# Fitting a minibinder to a yeast pterin dehydratase

An exposed strand edge poses a mixed chemical problem. Its backbone amides and carbonyls need precisely aligned hydrogen-bond partners, while the side chains around it need a complementary surface. At this site on 4a-hydroxytetrahydrobiopterin dehydratase from Debaryomycetaceae, such an edge lay beside aromatic, polar and charged helical residues and histidine-bearing loops.

Target sequence: MKHLKLSPTLIQQHLRTLNKPGTPPWQLITTPTSQHISVHYQLPTFKTTWKFLNQIADHSHKLKHHPTITTTYNQVDLKLTTHDSGNYITDLDIQLAKEIQQEYQQYKQ

Starting minibinder, 93 residues: GLADLEAEIAAALRELAEYGDVSAEMPEDADGDLTLRLRFTAKDDPNMRLDMSMPVARRRDDDDDDDDDEEEEELLEDALAFIRWFIRYVKLQ

Predicted structure:
């Protein structure tokens, strides 16, 4: 099933729901030819960061959709976009971001 | 020890080469501590990219005590487990 790119208005509506107070904000980054959403997480320890990465891996595997992951010790930067849409945002990006944000609640302390 | 770490890095480079571009380096960070940096980009999905850094060993100084051996062993064990995780993540996705 092909996933269609979302309108900027719908993306921002999803981000407002996703970006509750006390959570790191997912942000939309737009260029003339692409879009992605990104977030920066800082975890208390490297061990906690590793557990968080394992959950990201599990969600990505189930959804068959994968972020770009950059880590430095206990800091995790994620970038999501859908290659098959021409590097625009689809429901897959939003769904995975929601699942990751939910997992983060277990590790932020 | 470090020989085990180098063997696991070499295994990652060999095992992941068919899945995409993989590289590893062991740079010093700003404090002089030794780190491991692993990078991967999948050939079938260029947005599936990993750029991951972790500590491997602390820089020794004149104030070091015997507890540094236990911390250094734990850092090495964590790095080895992380390399194995890195291999598994790429192969399972």
């Amino acid at each position: 099933m092909k996933h269609l790119k979302l309108s900027p208005t719908l993306i921002q509506q999803h981000l407002r729901t996703l970006n509750k107070p006390g959570t790191p904000p997912w942000q939309l980054i737009t260029t003339p030819t692409s879009q992605h959403i990104s977030v920066h997480y800082q975890l208390p320890t490297f061990k906690t960061t590793w557990k968080f990465l394992n959950q990201i891996a599990d969600h990505s595997h189930k959804l068959k959709h994968h972020p770009t992951i950059t880590t430095t010790y206990n800091q995790v930067d994620l970038k999501l976009t859908t290659h098959d849409s021409g590097n625009y945002i689809t429901d897959l990006d939003i769904q995975l971001a929601k699942e990751i944000q939910q997992e983060y609640q277990q590790y932020k302390q | 020890g470090l020989a085990d770490l180098e063997a696991e890095i070499a295994a990652a480079l060999r095992e992941l080469a068919e899945y995409g571009d993989v590289s590893a380096e062991m740079p010093e960070d700003a404090d002089g501590d030794l780190t491991l940096r692993l990078r991967f980009t999948a050939k079938d999905d260029p947005n599936m990219r990993l750029d991951m850094s972790m500590p491997v060993a602390r820089r020794r100084d004149d104030d070091d005590d015997d507890d540094d051996d236990e911390e250094e062993e734990e850092l090495l064990e964590d790095a080895l487990a992380f390399i194995r995780w890195f291999i598994r993540y790429v192969k399972l996705q």

Nothing was tested at the bench, so all structures and binding outcomes here are model predictions.

The binder began with its third strand paired to the target's strand at T68–T72, and its second helix against target W50, L53, N54 and A57. Each candidate was built on and compared with the template, the best design up to that point. Swaps always refer to binder residues.

## Candidate 1

M48N/Q93N was expected to be a stronger binder than the starting design. Loop residue 48 still rested against target H66. At the C-terminus, Q93 had packed against target H61 and H66 and hydrogen-bonded to H66. N93 kept those contacts and added hydrogen bonds to the H61 backbone and from its own backbone to H66. The shorter amide may have fitted this polar corner better, though neither swap was tested alone. Both entered the template.

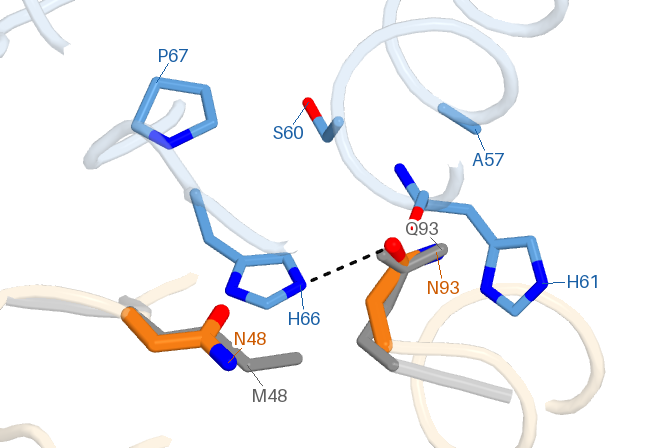
Q93N and M48N near target A57, S60, H61, H66 and P67, with old side chains gray, new ones orange and target residues blue. In every panel, a dashed line is a polar contact in that particular model; a bond that most other predictions lack is treated as absent in the text.

## Candidate 2

With R49T/D51H, a weaker binder was expected. Both strand positions kept their backbone bonds to the target, T49 still packed on target T68, and H51 reached T70. However, binder D29 and T35 lost target Y73, and binder M52 lost T71. Threonine's good strand propensity and the added histidine contact were evidently not enough, and the template stayed.

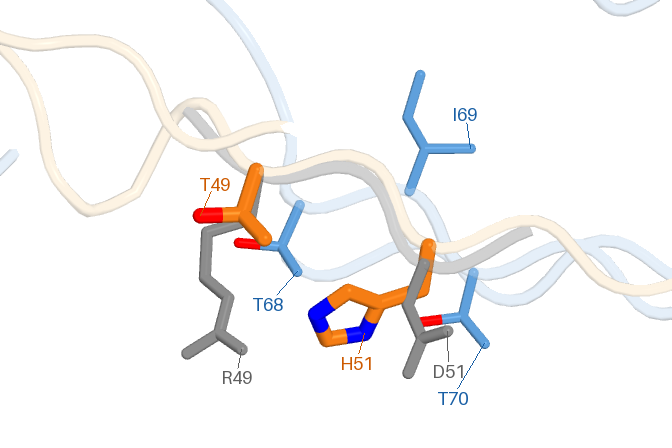
D51H and R49T beside target T68, I69 and T70.

## Candidate 3

D44F/R49A left the expected binding about unchanged. Loop residue 44 only grazed target H83, whether as aspartate or phenylalanine. A49 gave up the arginine's packing on target T68 but kept the backbone bond to I69, suggesting that the side-chain contact was dispensable here. Neither swap was kept.

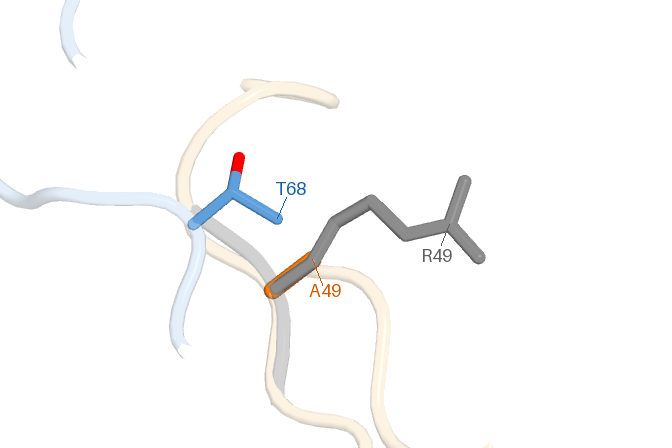
R49A next to target T68.

## Candidate 4

M54N/A81V gave what was expected to be a stronger binder. M54, on the pairing strand, had packed against target F46, whereas N54 only brushed F46, W50 and Y73. Helix residue 81 had no steady target contact before or after, and binder D29 and T35 lost Y73. These contacts did not explain the gain.

Both swaps joined the template. In its model, binder M52 and F82 lay against target W50, binder D78 touched F46, and binder R88 formed a salt bridge with D58.

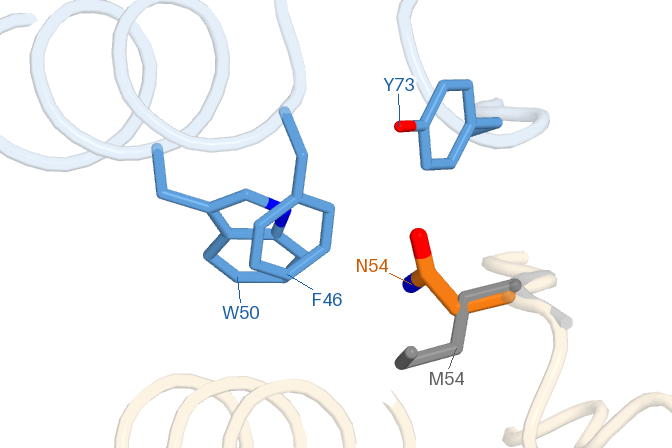
M54N among target F46, W50 and Y73.

## Candidate 5

A much weaker binder was expected from S53N/P55R. Strand residue 53 retained its backbone bonds to target T71 and Y73, and the asparagine added a hydrogen bond to the T71 backbone and packing on T72. R55 lay against Y73, as the proline had. Losing proline's backbone restraint might have mattered, but the contacts showed no cause. The template was unchanged.

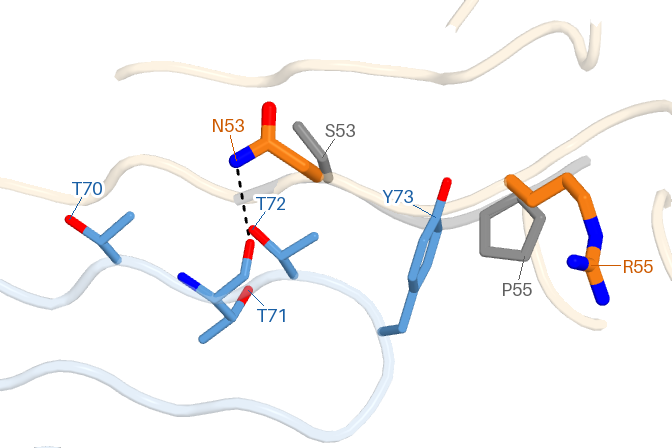
S53N and P55R along target T70, T71, T72 and Y73.

## Candidate 6

D69A/D78Q was expected to be a weaker binder. Helix residue 69 had no steady target contact in either form. Q78 left target F46 to pack on W50 and hydrogen-bond to N54, and the pose shifted. Binder W85 lost its packing on W50 and L53 and its own bond to target N54. The glutamine's new contacts may have come at the tryptophan's expense, and the pair was dropped.

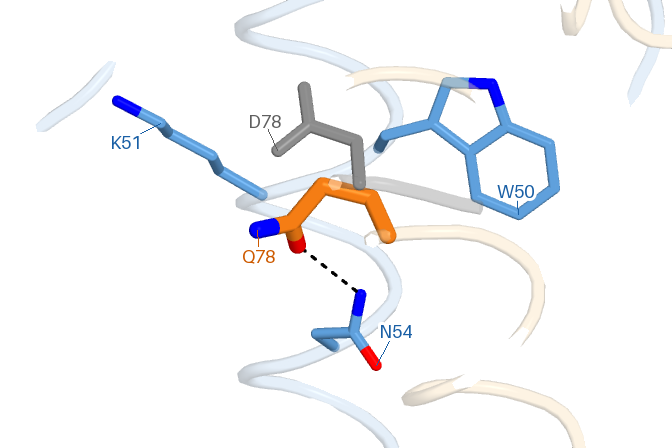
D78Q near target W50, K51 and N54, with the old binder superimposed on the new pose.

## Candidate 7

For D45V/F82L, the expectation was a far weaker binder. D45 had only skimmed target H83, and V45 made no steady contact in that loop. On the helix, L82 packed against target F46 instead of W50. Binder M52 also lost W50, and N93 lost its backbone bond to H66. Poorer coverage of the large W50 indole was a plausible cost. Neither swap went forward.

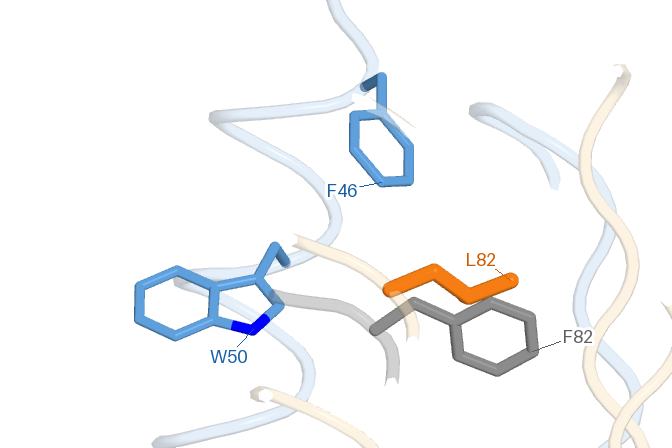
F82L beside target F46 and W50.

## Candidate 8

N47Y/R88E lowered the expected binding strength. Y47 kept the loop's backbone bonds to target T68 and its packing on T81, but merely rested against N87, where the asparagine had made a hydrogen bond. On the helix, E88 lost the salt bridge to target D58, since one carboxylate cannot pair with another as arginine does. Either loss could have contributed, and the template stood.

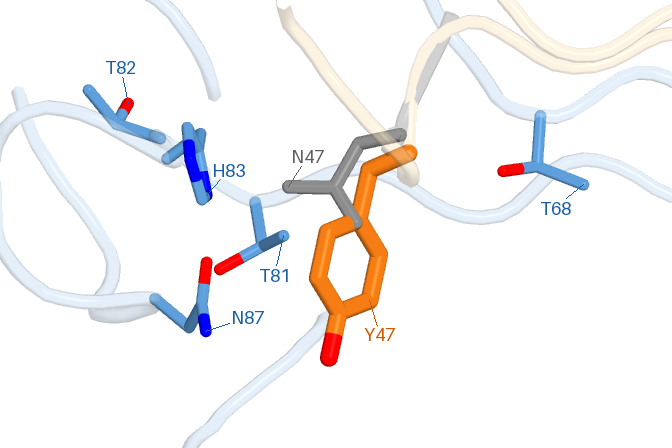
N47Y near target T68, T81, T82, H83 and N87.

## Candidate 9

R49Q/F82M was expected to be a much weaker binder. In the template, R49 packed on target T68 and F82 on W50, so the swaps touched both the strand and helix halves of the interface. No reliable binding arrangement emerged, leaving the new contacts unknown. The pair was discarded.

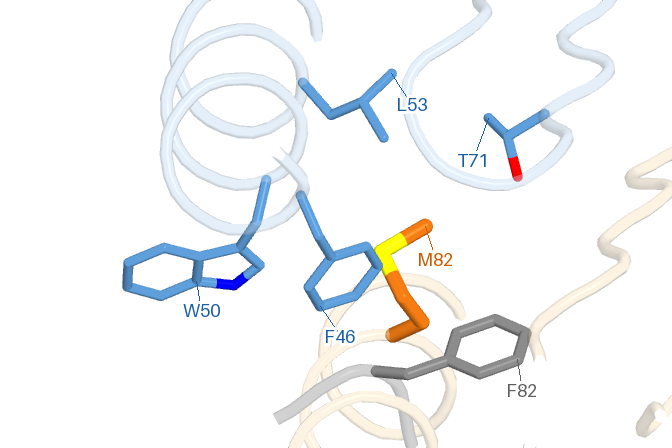
F82M with target F46, W50, L53 and T71.

## Candidate 10

Expected binding fell sharply with F82W/Y89H. W82 kept target W50 and also reached F46. Farther along the helix, H89 kept target A57 but lost the tyrosine's contact with I69. Binder M52 lost W50 and T71, and N93 lost its bond to the H61 backbone. The bulkier tryptophan may have crowded M52, or the smaller, more polar histidine may have covered the hydrophobic patch poorly. The template remained.

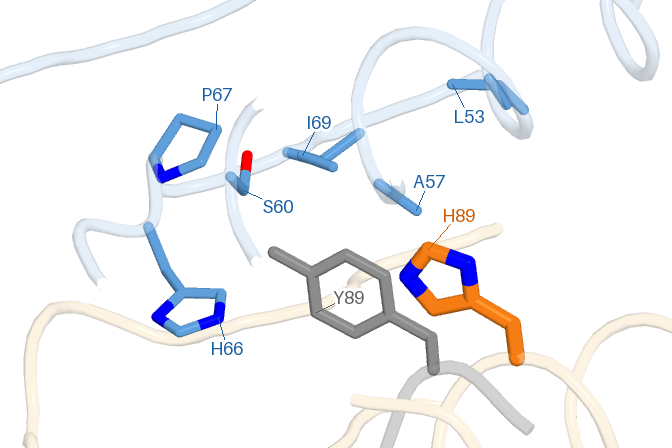
Y89H near target L53, A57, S60, H66, P67 and I69.

## Candidate 11

P46L/R49V was expected to make a far weaker binder. V49 preserved both the packing on target T68 and the backbone bond to I69. L46, however, lost the proline's contact with target H83, while binder M52 lost W50 and N93 stopped packing on H61. Proline may have held the loop in a useful shape ahead of the strand. Both swaps were rejected.

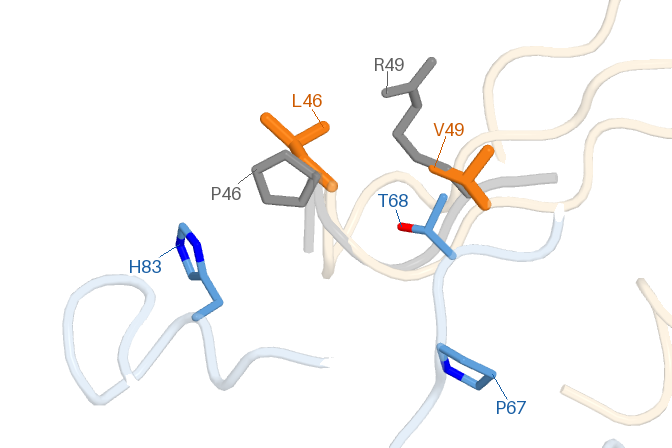
R49V and P46L beside target P67, T68 and H83.

## Candidate 12

A weaker binder was the expectation for R49Q/N54H. Q49 kept the backbone bond to target I69 but no longer packed on T68, a loss tolerated in candidate 3. H54 packed against target F46, which the asparagine had hardly touched. As with the original methionine, closer contact with F46 from this position did not accompany better predicted binding. The template was retained.

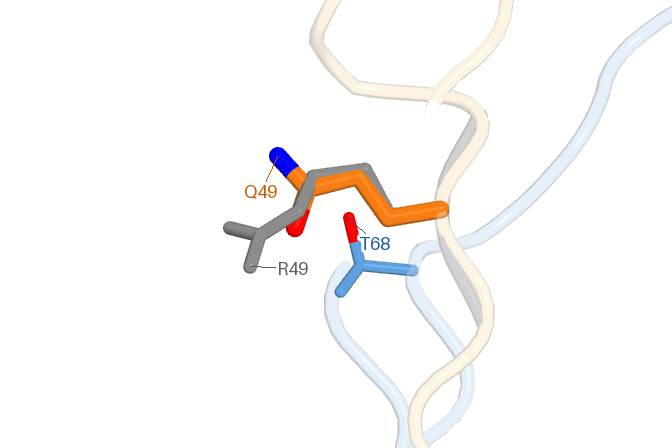
R49Q next to target T68.

## Candidate 13

With P55G/D78P, the design was expected to be a much weaker binder. G55 scarcely reached target Y73, against which the proline ring had rested, and P78 lost the aspartate's contact with F46. Glycine loosens a backbone, while proline within a helix removes an amide hydrogen and can cause a kink. Either could have unsettled this end of the interface, and neither was kept.

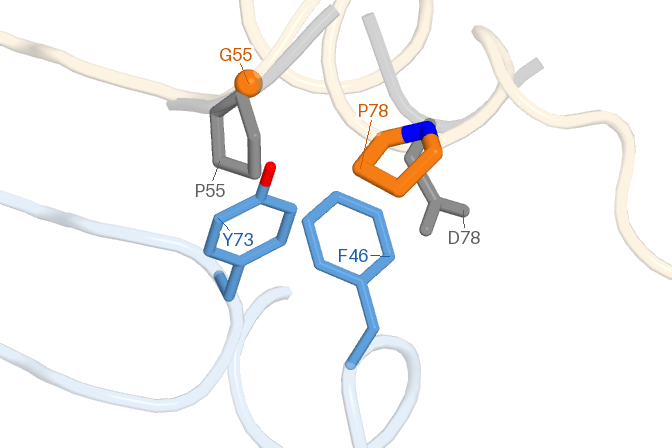
D78P and P55G near target F46 and Y73, with the old binder superimposed on the new pose.

## Candidate 14

D51E/R88D greatly reduced the expected binding strength. E51 kept the strand's backbone bonds to target I69 and T71 and added packing on T70. D88 lost the salt bridge to target D58, binder M52 lost T71, and N93 lost H61. Together with candidate 8, this suggested that an acid at position 88 suited D58 poorly, although that change was never isolated. The template held.

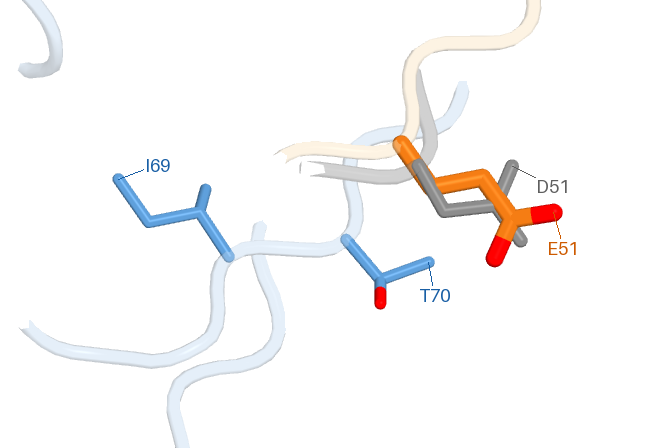
D51E beside target I69 and T70.

## Candidate 15

N54D/D78Y was expected to yield a far weaker binder. It placed a charge on the strand near target F46, W50 and Y73, and a large ring on the helix where D78 had touched F46. Burying a carboxylate or crowding these aromatics could be costly, but the modelled complex was too uncertain to show either. The pair was set aside.

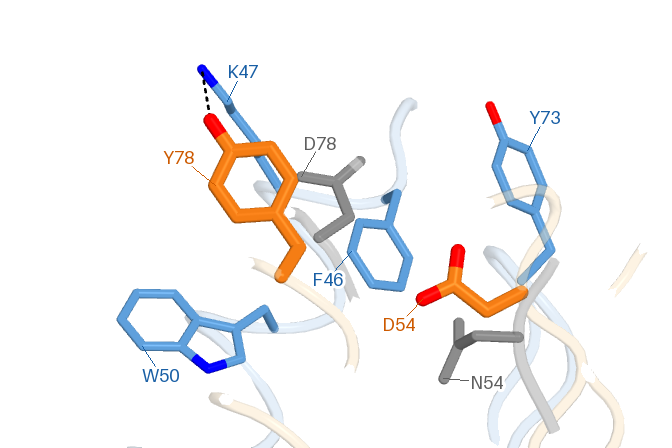
D78Y and N54D with target F46, K47, W50 and Y73.

## Candidate 16

For F82M/L92S, the expected binder was about as strong as the template. The flexible, hydrophobic M82 still packed on target W50, so an aromatic ring did not seem essential there, and F82M alone was unlikely to explain candidate 9. S92 kept the helix's backbone bond to target H61. Binder N54 and V81 gained packing on F46, while N93 lost H61 and its backbone bond to H66. With no clear gain, the template stayed.

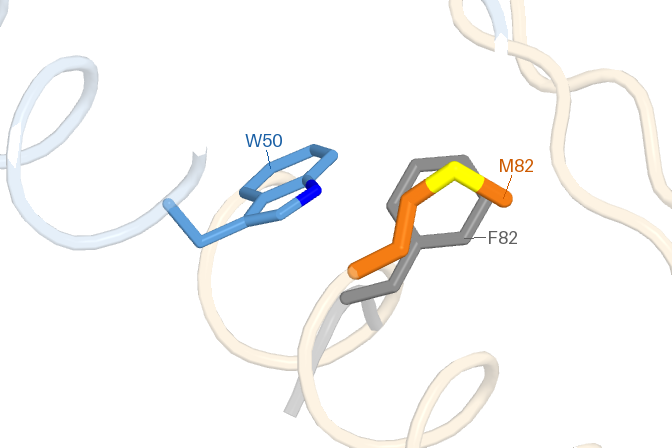
F82M against target W50.

## Candidate 17

R49L/P55D was expected to be a much weaker binder. The swaps lay at opposite ends of the pairing strand, where R49 had met target T68 and P55 had met Y73. No dependable pose was obtained, so the new contacts could not be read. This echoed the earlier replacements of P55, though each had a companion swap. Neither change was adopted.

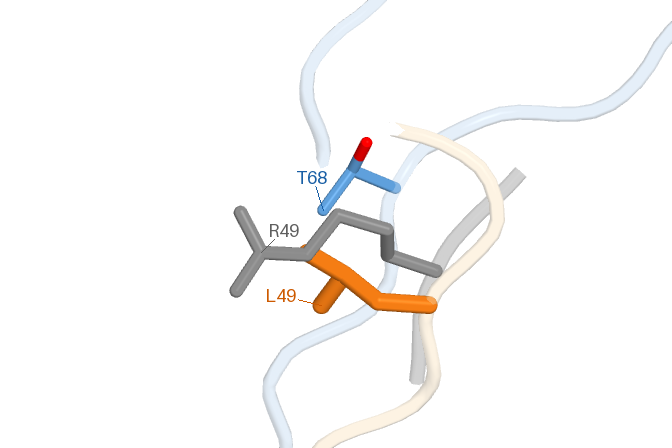
R49L next to target T68.

## The best design and what the target wants

Candidate 4, carrying M48N/M54N/A81V/Q93N, was the best overall. It was expected to be a stronger binder than the start, and its interface was predicted with confidence.

Final sequence: GLADLEAEIAAALRELAEYGDVSAEMPEDADGDLTLRLRFTAKDDPNNRLDMSNPVARRRDDDDDDDDDEEEEELLEDALVFIRWFIRYVKLN

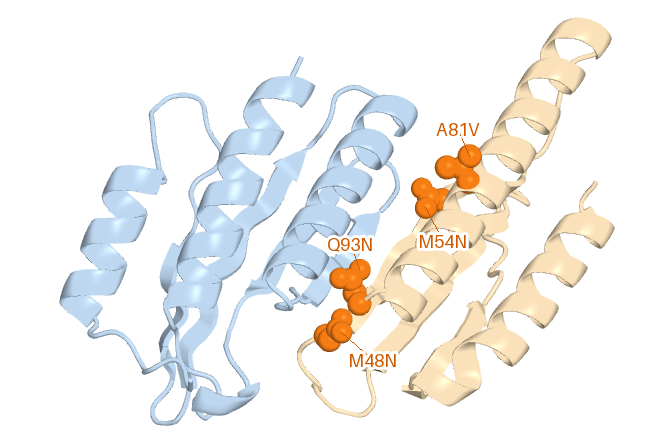
The whole final complex, with the target pale blue, the binder pale orange and side chains that differ from the start as orange spheres.

The predictions favored a binder whose N47, R49, D51 and S53 pair through their backbones with target T68, I69, T71 and Y73. Prolines at 46 and 55 flanked this stretch, against target H83 and Y73, and every candidate replacing either was expected to bind far more weakly. Position 49 tolerated alanine in one pairing, and larger side chains at 51 or 53 added contacts without predicted benefit.

Beside the strand, the models favored hydrophobic cover: binder L50 on target I69, M52 and phenylalanine or methionine at 82 on W50, W85 on W50 and L53, and Y89 on A57 and I69. The rim favored polar partners, with binder N47 bonding to target N87, R88 to D58, and N93 to H61 and H66. The small N54 and D78 were preferred near target F46, while N48 and V81 arrived in successful pairs without a clear role.

Because the swaps came in pairs, individual assignments remained inferences. On that footing, the predictions argued against an acid opposite target D58, loss of the flanking prolines, proline or a larger side chain at 78, and changes that pull binder M52 or W85 away from target W50.